# A nanobody against an SCP-2 sterol transfer family protein

A phenylalanine sits on a helix of the target, a bacterial SCP-2 sterol transfer family protein, with methionines nearby and a lysine toward the edge of the site. A nanobody faces this surface with its three binding loops, CDR1 to CDR3. Every structure here, and every gain, loss or tie in binding, is computed rather than measured.

Target: MAVTCAEIFARMPEQFDAEVAGDWDAKVAYKIEGEGGGNWAMTVSNGSCSVAQGEVDDATATIITDCETWVGIAEGSVEPTTAFMTGKIRIEGNMADVMKAQKVIKRADA

Starting nanobody: DVQLQESGGGLVQAGGSLRLSCAASGSFDDFLIVGWWRQAPGKEREFVAWIILGDTIELADSVKGRFTISIDSAENTLALQMNRLKPEDTAVYYCFAKGNGEYWGQGTQVTVSS

Structure prediction before any mutation:
Amino acid sequence: MAVTCAEIFARMPEQFDAEVAGDWDAKVAYKIEGEGGGNWAMTVSNGSCSVAQGEVDDATATIITDCETWVGIAEGSVEPTTAFMTGKIRIEGNMADVMKAQKVIKRADA
Amino acid sequence: DVQLQESGGGLVQAGGSLRLSCAASGSFDDFLIVGWWRQAPGKEREFVAWIILGDTIELADSVKGRFTISIDSAENTLALQMNRLKPEDTAVYYCFAKGNGEYWGQGTQVTVSS
């Protein structure tokens, strides 16, 4: 049974690390291209995280990738920096918000 | 449009040191990854070191303990301090920066004589 992009996004609030986020407030858009894709937005406000499906017009940063790459990152089979350097992840907007978004989502791997 | 310009290359004897600098027309804080790659004659361009801004510094295994990468925010320059240089470090060294776009300098030659 394969993990879908929708499932990855649905679990993001559960993986949110409020201590790392501190007083950071942001909205980050995710555009997932290709089969199984779609648009999602992560909103971090007052130490809370929510993720909704849909386009937004007030995100300060956008991460663009495909479903296979995003699932691979979540499962640990794709290294995020390599994906960025090879163009499998593209980024628009505020780089500090992108970096913070990556840090506030804690992986459960040990 | 961002312009990257390397300086500090040259000829040095094995065991010596060089410091490379890269100046940018825009702030390095506008990028997610900034760093250095090199290309020796007849070889593919290879990773040397990079800074993931707001996170970590990574260096290639072949240069760990010998090279140090840093950003001088006041000067808005990216530096590569190269110590205990070896002939196999001979290459053209390229500054790069990647965020919305990907930008490369024109390169600076480093030649390490035995």
């Amino acid at each position: 049974m394969a993990v879908t992009c929708a499932e990855i996004f649905a679990r993001m609030p559960e993986q949110f690390d409020a201590e790392v986020a501190g007083d950071w407030d942001a909205k980050v858009a995710y555009k997932i291209e290709g089969e199984g894709g779609g648009n999602w937005a992560m909103t971090v406000s007052n130490g809370s995280c929510s993720v909704a499906q849909g386009e937004v017009d007030d995100a300060t940063a956008t991460i663009i990738t495909d479903c296979e790459t995003w699932v691979g990152i979540a499962e640990g089979s794709v290294e995020p920096t390599t994906a960025f350097m090879t163009g499998k992840i593209r980024i628009e907007g505020n780089m500090a918000d992108v970096m913070k978004a990556q840090k506030v989502i804690k992986r459960a791997d040990a | 449009d961002v312009q990257l310009q390397e300086s500090g290359g040259g000829l040095v004897q094995a065991g010596g040191s060089l410091r490379l600098s890269c100046a940018a027309s825009g702030s390095f804080d506008d990028f997610l990854i900034v760093g250095w790659w090199r290309q020796a004659p007849g070889k593919e361009r290879e990773f040397v070191a990079w800074i993931i801004l707001g996170d970590t510094i990574e260096l290639a295994d072949s240069v760990k303990g010998r090279f140090t990468i840093s950003i001088d925010s006041a000067e808005n320059t990216l530096a590569l301090q190269m110590n205990r240089l070896k002939p196999e470090d001979t290459a053209v060294y390229y500054c790069f920066a990647k965020g919305n776009g990907e930008y490369w300098g024109q390169g600076t030659q480093v030649t390490v004589s035995s």

Numbering runs sequentially along each chain, without an antibody scheme. Each mutant is made from the working design, the best so far, and compared with it.

## CDR3 and the rim of the site

The binder's K98, in CDR3, rests on target F84 and hydrogen-bonds to the backbone of F84 and M85. Does K98W hold the target more firmly? No, far less firmly, by prediction. The mutant has no reliable pose, probably because a rigid indole cannot replace a flexible chain whose amine reaches backbone oxygens.

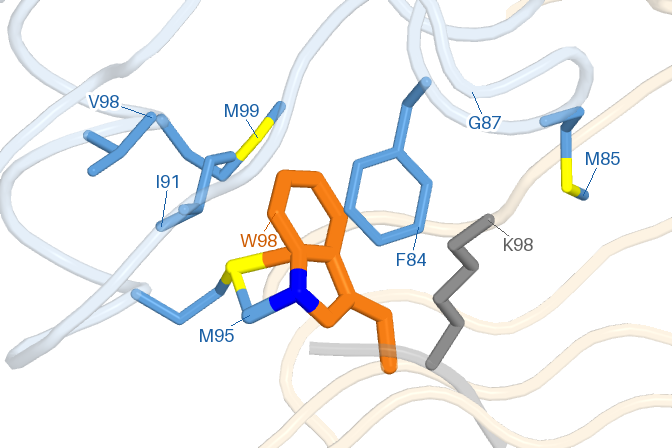
K98W near target F84, M85 and I91, with the old side chain gray, the new one orange and target residues blue. The close-ups each come from a single predicted structure, whose polar contacts are dashed; a bond that most other predictions lack is treated as absent in the text.

The binder's D29, in CDR1, only grazes target M95. What does D29F do to complex formation? It is predicted to have little effect. The phenylalanine finds no lasting contact, so its hydrophobic surface apparently goes unused.

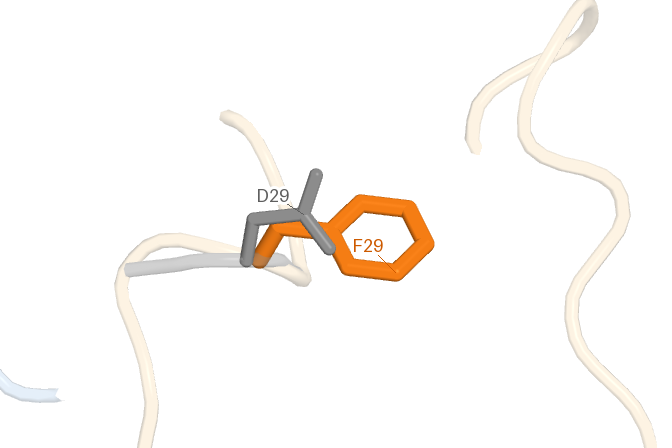
D29F, with no target residue close enough to draw.

The binder's G99, in CDR3, brushes target F84, I91 and M95. Should G99S be avoided? Yes, predicted binding drops sharply. No dependable pose emerges; the loop may need glycine's flexibility, or lack room for a side chain.

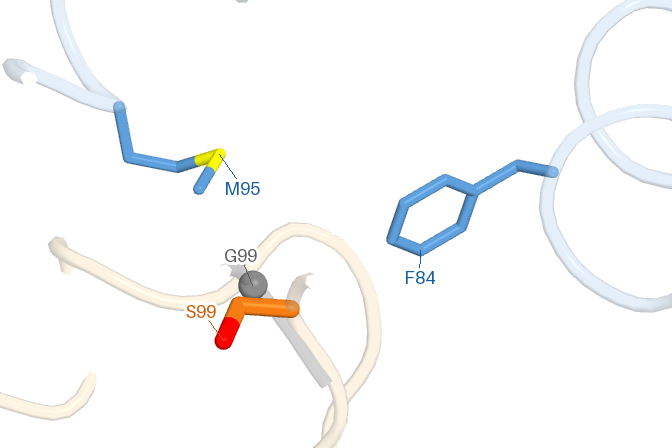
G99S beside target F84 and M95.

Next along CDR3, N100 lies against target E92 and hydrogen-bonds to the G93 backbone. Which binds more strongly, N100V or the working design? Neither; they look equivalent in the model. Valine only skims target I91, E92, G93 and M95, suggesting that the hydrogen bond is dispensable.

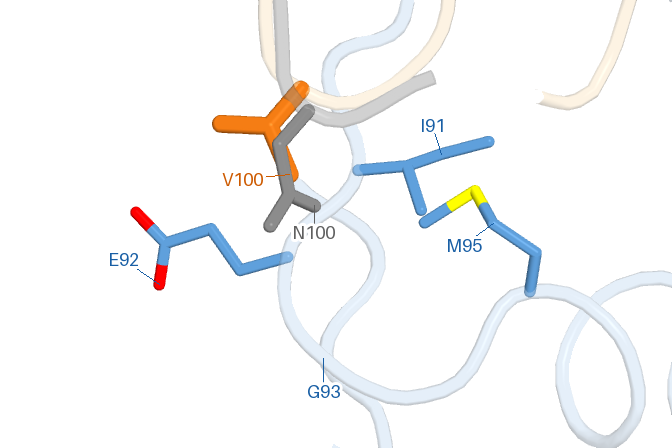
N100V near target I91, E92, G93 and M95.

The binder's D55, in CDR2, sits against target M99 and K103. True or false: D55Y would outperform the working design? False, it is expected to fall far short. The model settles on no clear pose, perhaps because a bulky ring replaces a small acid beside the lysine.

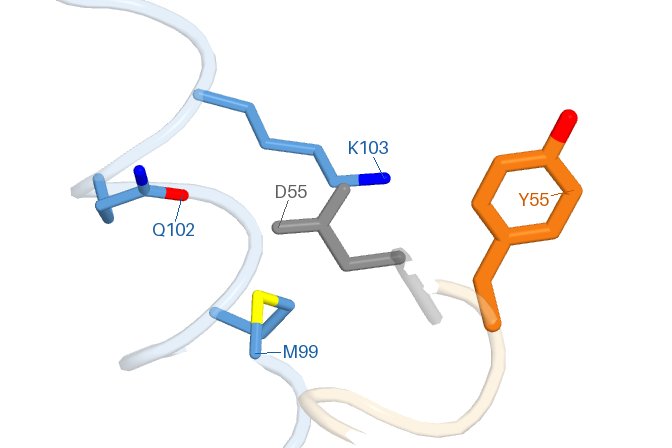
D55Y laid onto the earlier design's pose, near target M99, Q102 and K103.

Binder N100 still touches target E92 and the G93 backbone. Does N100S give a firmer hold? Yes, the predicted hold is firmer, and this mutant becomes the working design. Serine makes only glancing contact with target I91 and M95, so the contacts do not explain the gain.

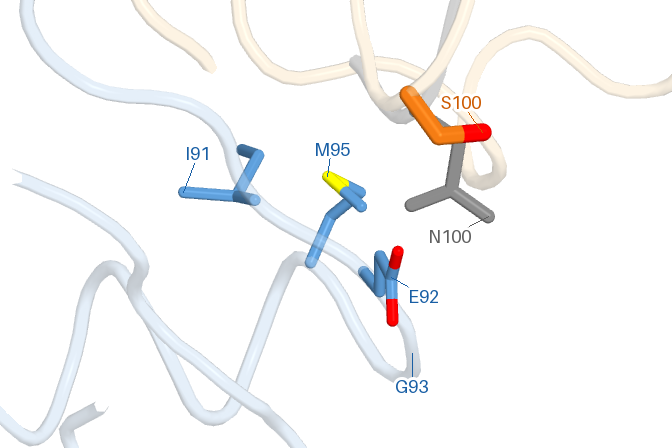
N100S near target I91, E92, G93 and M95.

## CDR1 and CDR2 on the helical face

The binder's L32, in CDR1, nestles among target F84, I91, M95 and M99. How does L32I affect complex formation? The prediction is essentially unchanged, and leucine stays. Isoleucine keeps those partners and adds target V98; similar size and greasiness probably make the two interchangeable.

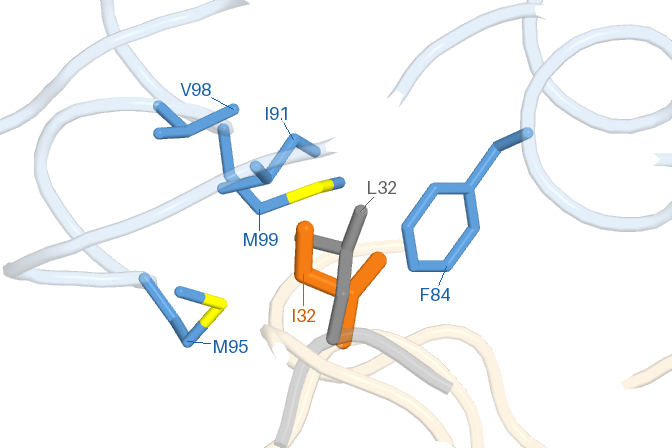
L32I among target F84, I91, M95, V98 and M99.

Binder I33 in CDR1 covers target F84 and M85, D55 meets M99 and K103, and F96, at the base of CDR3, leans on M85. Should the combination of I33M, D55E and F96V be avoided? Yes, computed binding falls steeply. Methionine adds target T81 and glutamate forms a salt bridge with K103, but valine loses steady contact. Uncovering M85 may outweigh the additions, though no mutation is isolated.

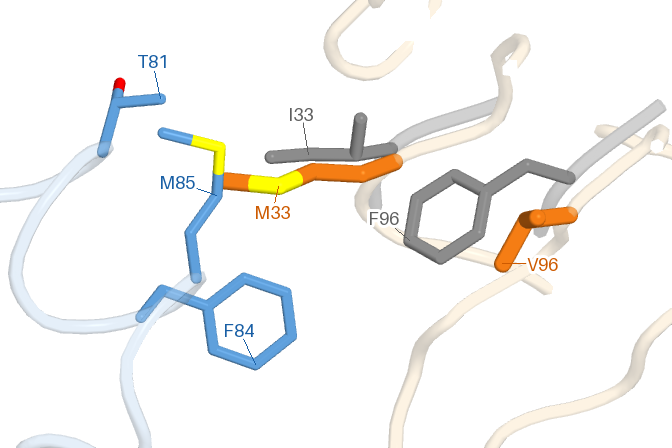
I33M and F96V near target T81, F84 and M85.

With binder D55 against target M99 and K103, which ranks higher, D55W or the working design? The working design is predicted to bind far more strongly. Tryptophan lies on target Q102 instead. As with tyrosine, a large neutral ring seems a poor substitute for the acid.

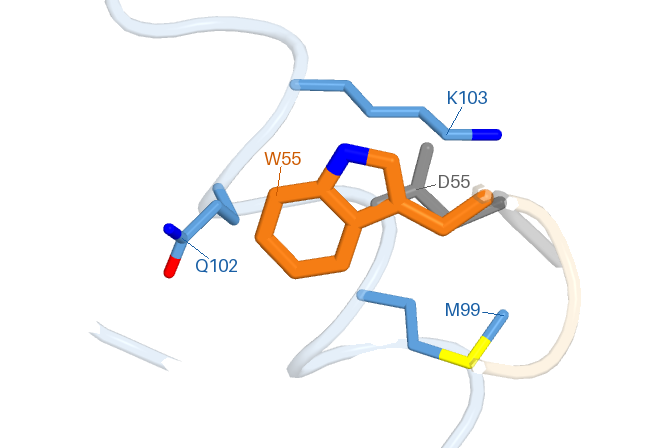
D55W near target M99, Q102 and K103.

Binder L32 touches target F84, I91, M95 and M99, I33 covers F84 and M85, and I52 in CDR2 meets T81 and M99. True or false: L32T, I33F and I52F together would outperform the working design? False, they are predicted to do much worse. No trustworthy pose remains. Threonine may underfill the hydrophobic patch while the rings crowd it, but their effects cannot be separated.

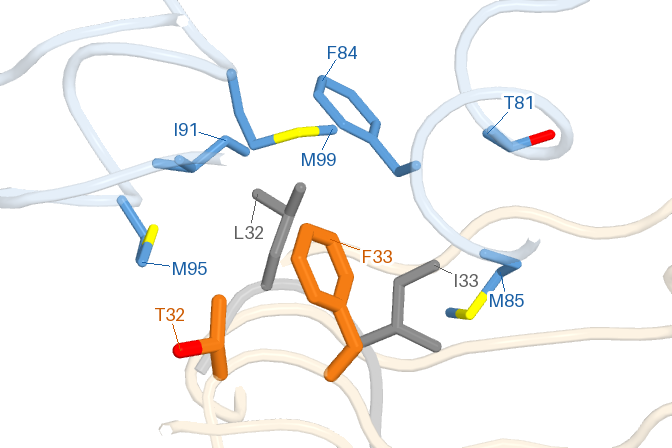
L32T and I33F near target T81, F84, M85, I91, M95 and M99.

Binder I33 spans target F84 and M85. Does I33W alone tighten the grip? No, the modelled grip is far weaker. Tryptophan keeps M85 but loses F84, while binder W50 loses target T81 and binder F96 loses M85. The big ring probably pushes its neighbours off the helix.

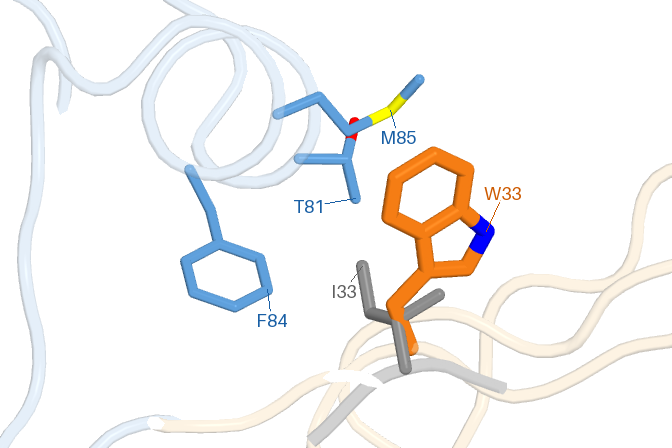
I33W near target T81, F84 and M85.

Binder L32 occupies the patch around target F84, G54 in CDR2 hydrogen-bonds through its backbone to K103, and F96 contacts M85. What do L32N, G54S and F96G together do to complex formation? It is predicted to be strongly disfavoured. The pose becomes uncertain, plausibly because hydrophobic packing is removed at both 32 and 96, though the blame cannot be assigned.

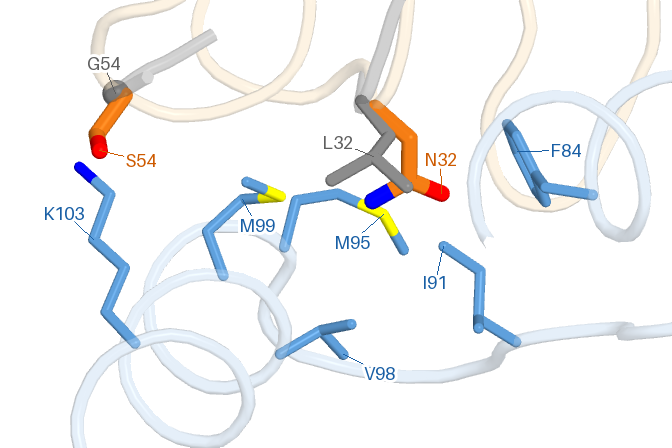
L32N and G54S laid onto the earlier design's pose, near target F84, I91, M99 and K103.

## The hydrophobic patch and its borders

Binder L32 and I33 flank target F84, while L53 in CDR2 just reaches M99. Should the combination of L32F, I33L and L53G be avoided? Not necessarily; it is predicted to be neutral, and is not carried forward. Phenylalanine trades target M95 for V98 and Q102, leucine keeps F84 and M85, and glycine's backbone hydrogen-bonds to K103. Binder W37 gains target M85 and binder D55 forms a salt bridge with K103, but binder E58 approaches the like-charged target E79. Gains and costs may cancel.

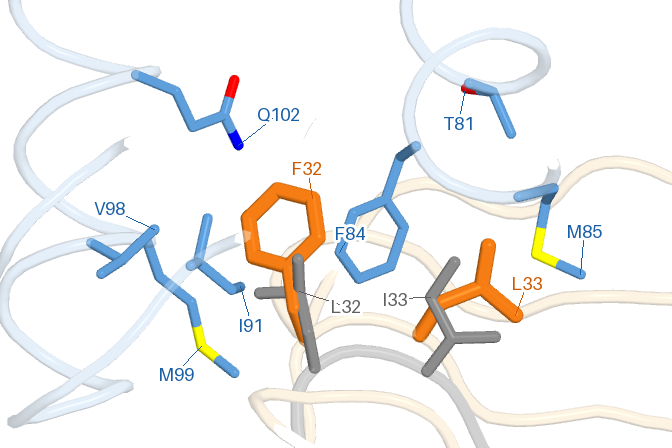
L32F and I33L near target F84, M85, I91, V98, M99 and Q102.

Binder L32 touches target F84, I91, M95 and M99, L53 grazes M99, and the G54 backbone bonds to K103. Which binds more strongly, the working design or a mutant with L32Y, L53I and G54D? The mutant appears stronger in the prediction and becomes the working design. Tyrosine adds target V98, isoleucine settles on M95, A96 and M99, and aspartate meets M99 and forms a salt bridge with K103. Binder K98 gains packing on target M85 and binder S100 on E92, while binder I52 leaves T81. Fuller packing and charge pairing probably help, but the credit belongs to the set.

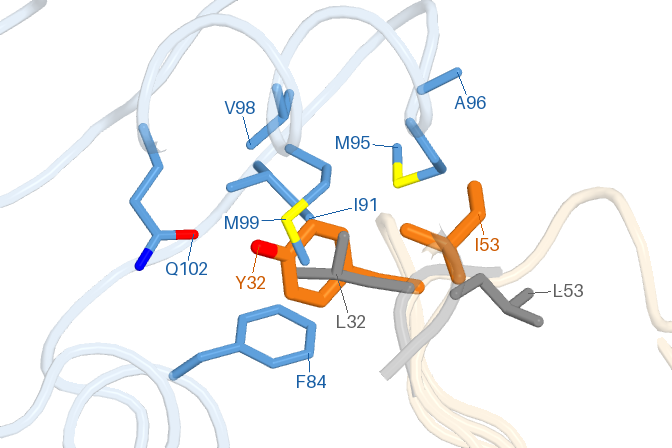
L32Y and L53I near target F84, I91, M95, A96, V98 and M99.

Binder I33 still rests on target F84 and M85. True or false: I33Q would outperform the working design? False, its predicted binding is much poorer. No convincing pose is found, likely because a polar amide suits these greasy partners badly.

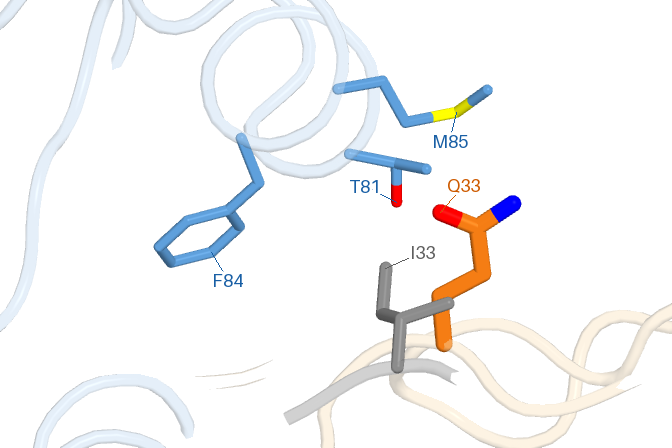
I33Q near target T81, F84 and M85.

Binder Y32 fills the hydrophobic patch, K98 bonds to the backbone of target F84 and M85, and S100 touches E92. Do Y32I, K98V and S100M together hold the target more firmly? No, the model has them holding far less firmly. The mutant lacks a credible pose. Isoleucine was tolerated at 32 earlier, so losing the lysine's hydrogen bonds is a plausible but unisolated cause.

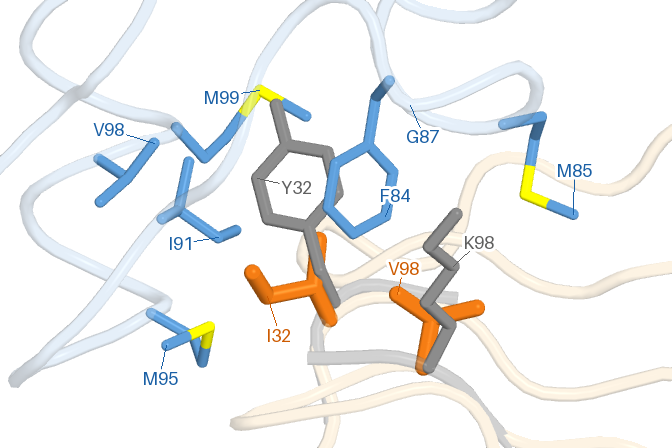
Y32I and K98V laid onto the earlier design's pose, near target F84, M85, I91 and M99.

Binder Y32 lies between target F84 and M99, W50 in CDR2 covers T81 and M85, and D54 pairs with K103. What do Y32H, W50M and D54N together do to complex formation? It is predicted to suffer greatly. No placement is reliable. Smaller side chains and a lost charge could each contribute.

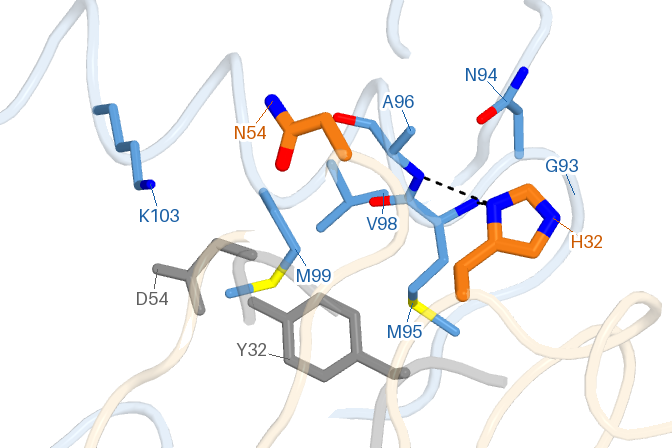
Y32H and D54N near target M95, A96, V98, M99 and K103.

## What the target wants

The best design carries L32Y, L53I, G54D and N100S. It has a confidently modelled interface and is predicted to bind far better than the start.

Final nanobody: DVQLQESGGGLVQAGGSLRLSCAASGSFDDFYIVGWWRQAPGKEREFVAWIIIDDTIELADSVKGRFTISIDSAENTLALQMNRLKPEDTAVYYCFAKGSGEYWGQGTQVTVSS

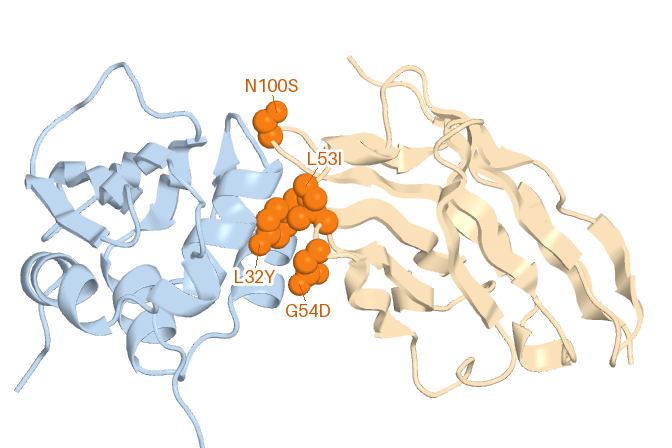
The final complex, with the target pale blue, the binder pale orange and the side chains that differ from the start as orange spheres.

The predictions favour hydrophobic cover for target F84, M85, I91, M95 and M99. Binder position 32 takes a sizeable aliphatic or aromatic side chain, and position 33 a medium aliphatic one. I53 extends the cover to target A96, while binder W50 and F96 shield M85, although these three are never mutated alone.

On the polar side, the predictions favour binder K98 reaching the backbone of target F84 and M85, and an acid near target K103, supplied by D54 with D55 retained. CDR3 does best with glycine at 99 and serine at 100.

The mutations to avoid, by these predictions, are tryptophan or glutamine at binder position 33, large rings at 55, tryptophan at 98 and even a small serine at 99. Extra bulk or a new salt bridge does not guarantee a predicted gain, especially when existing packing on F84 or M85 is lost.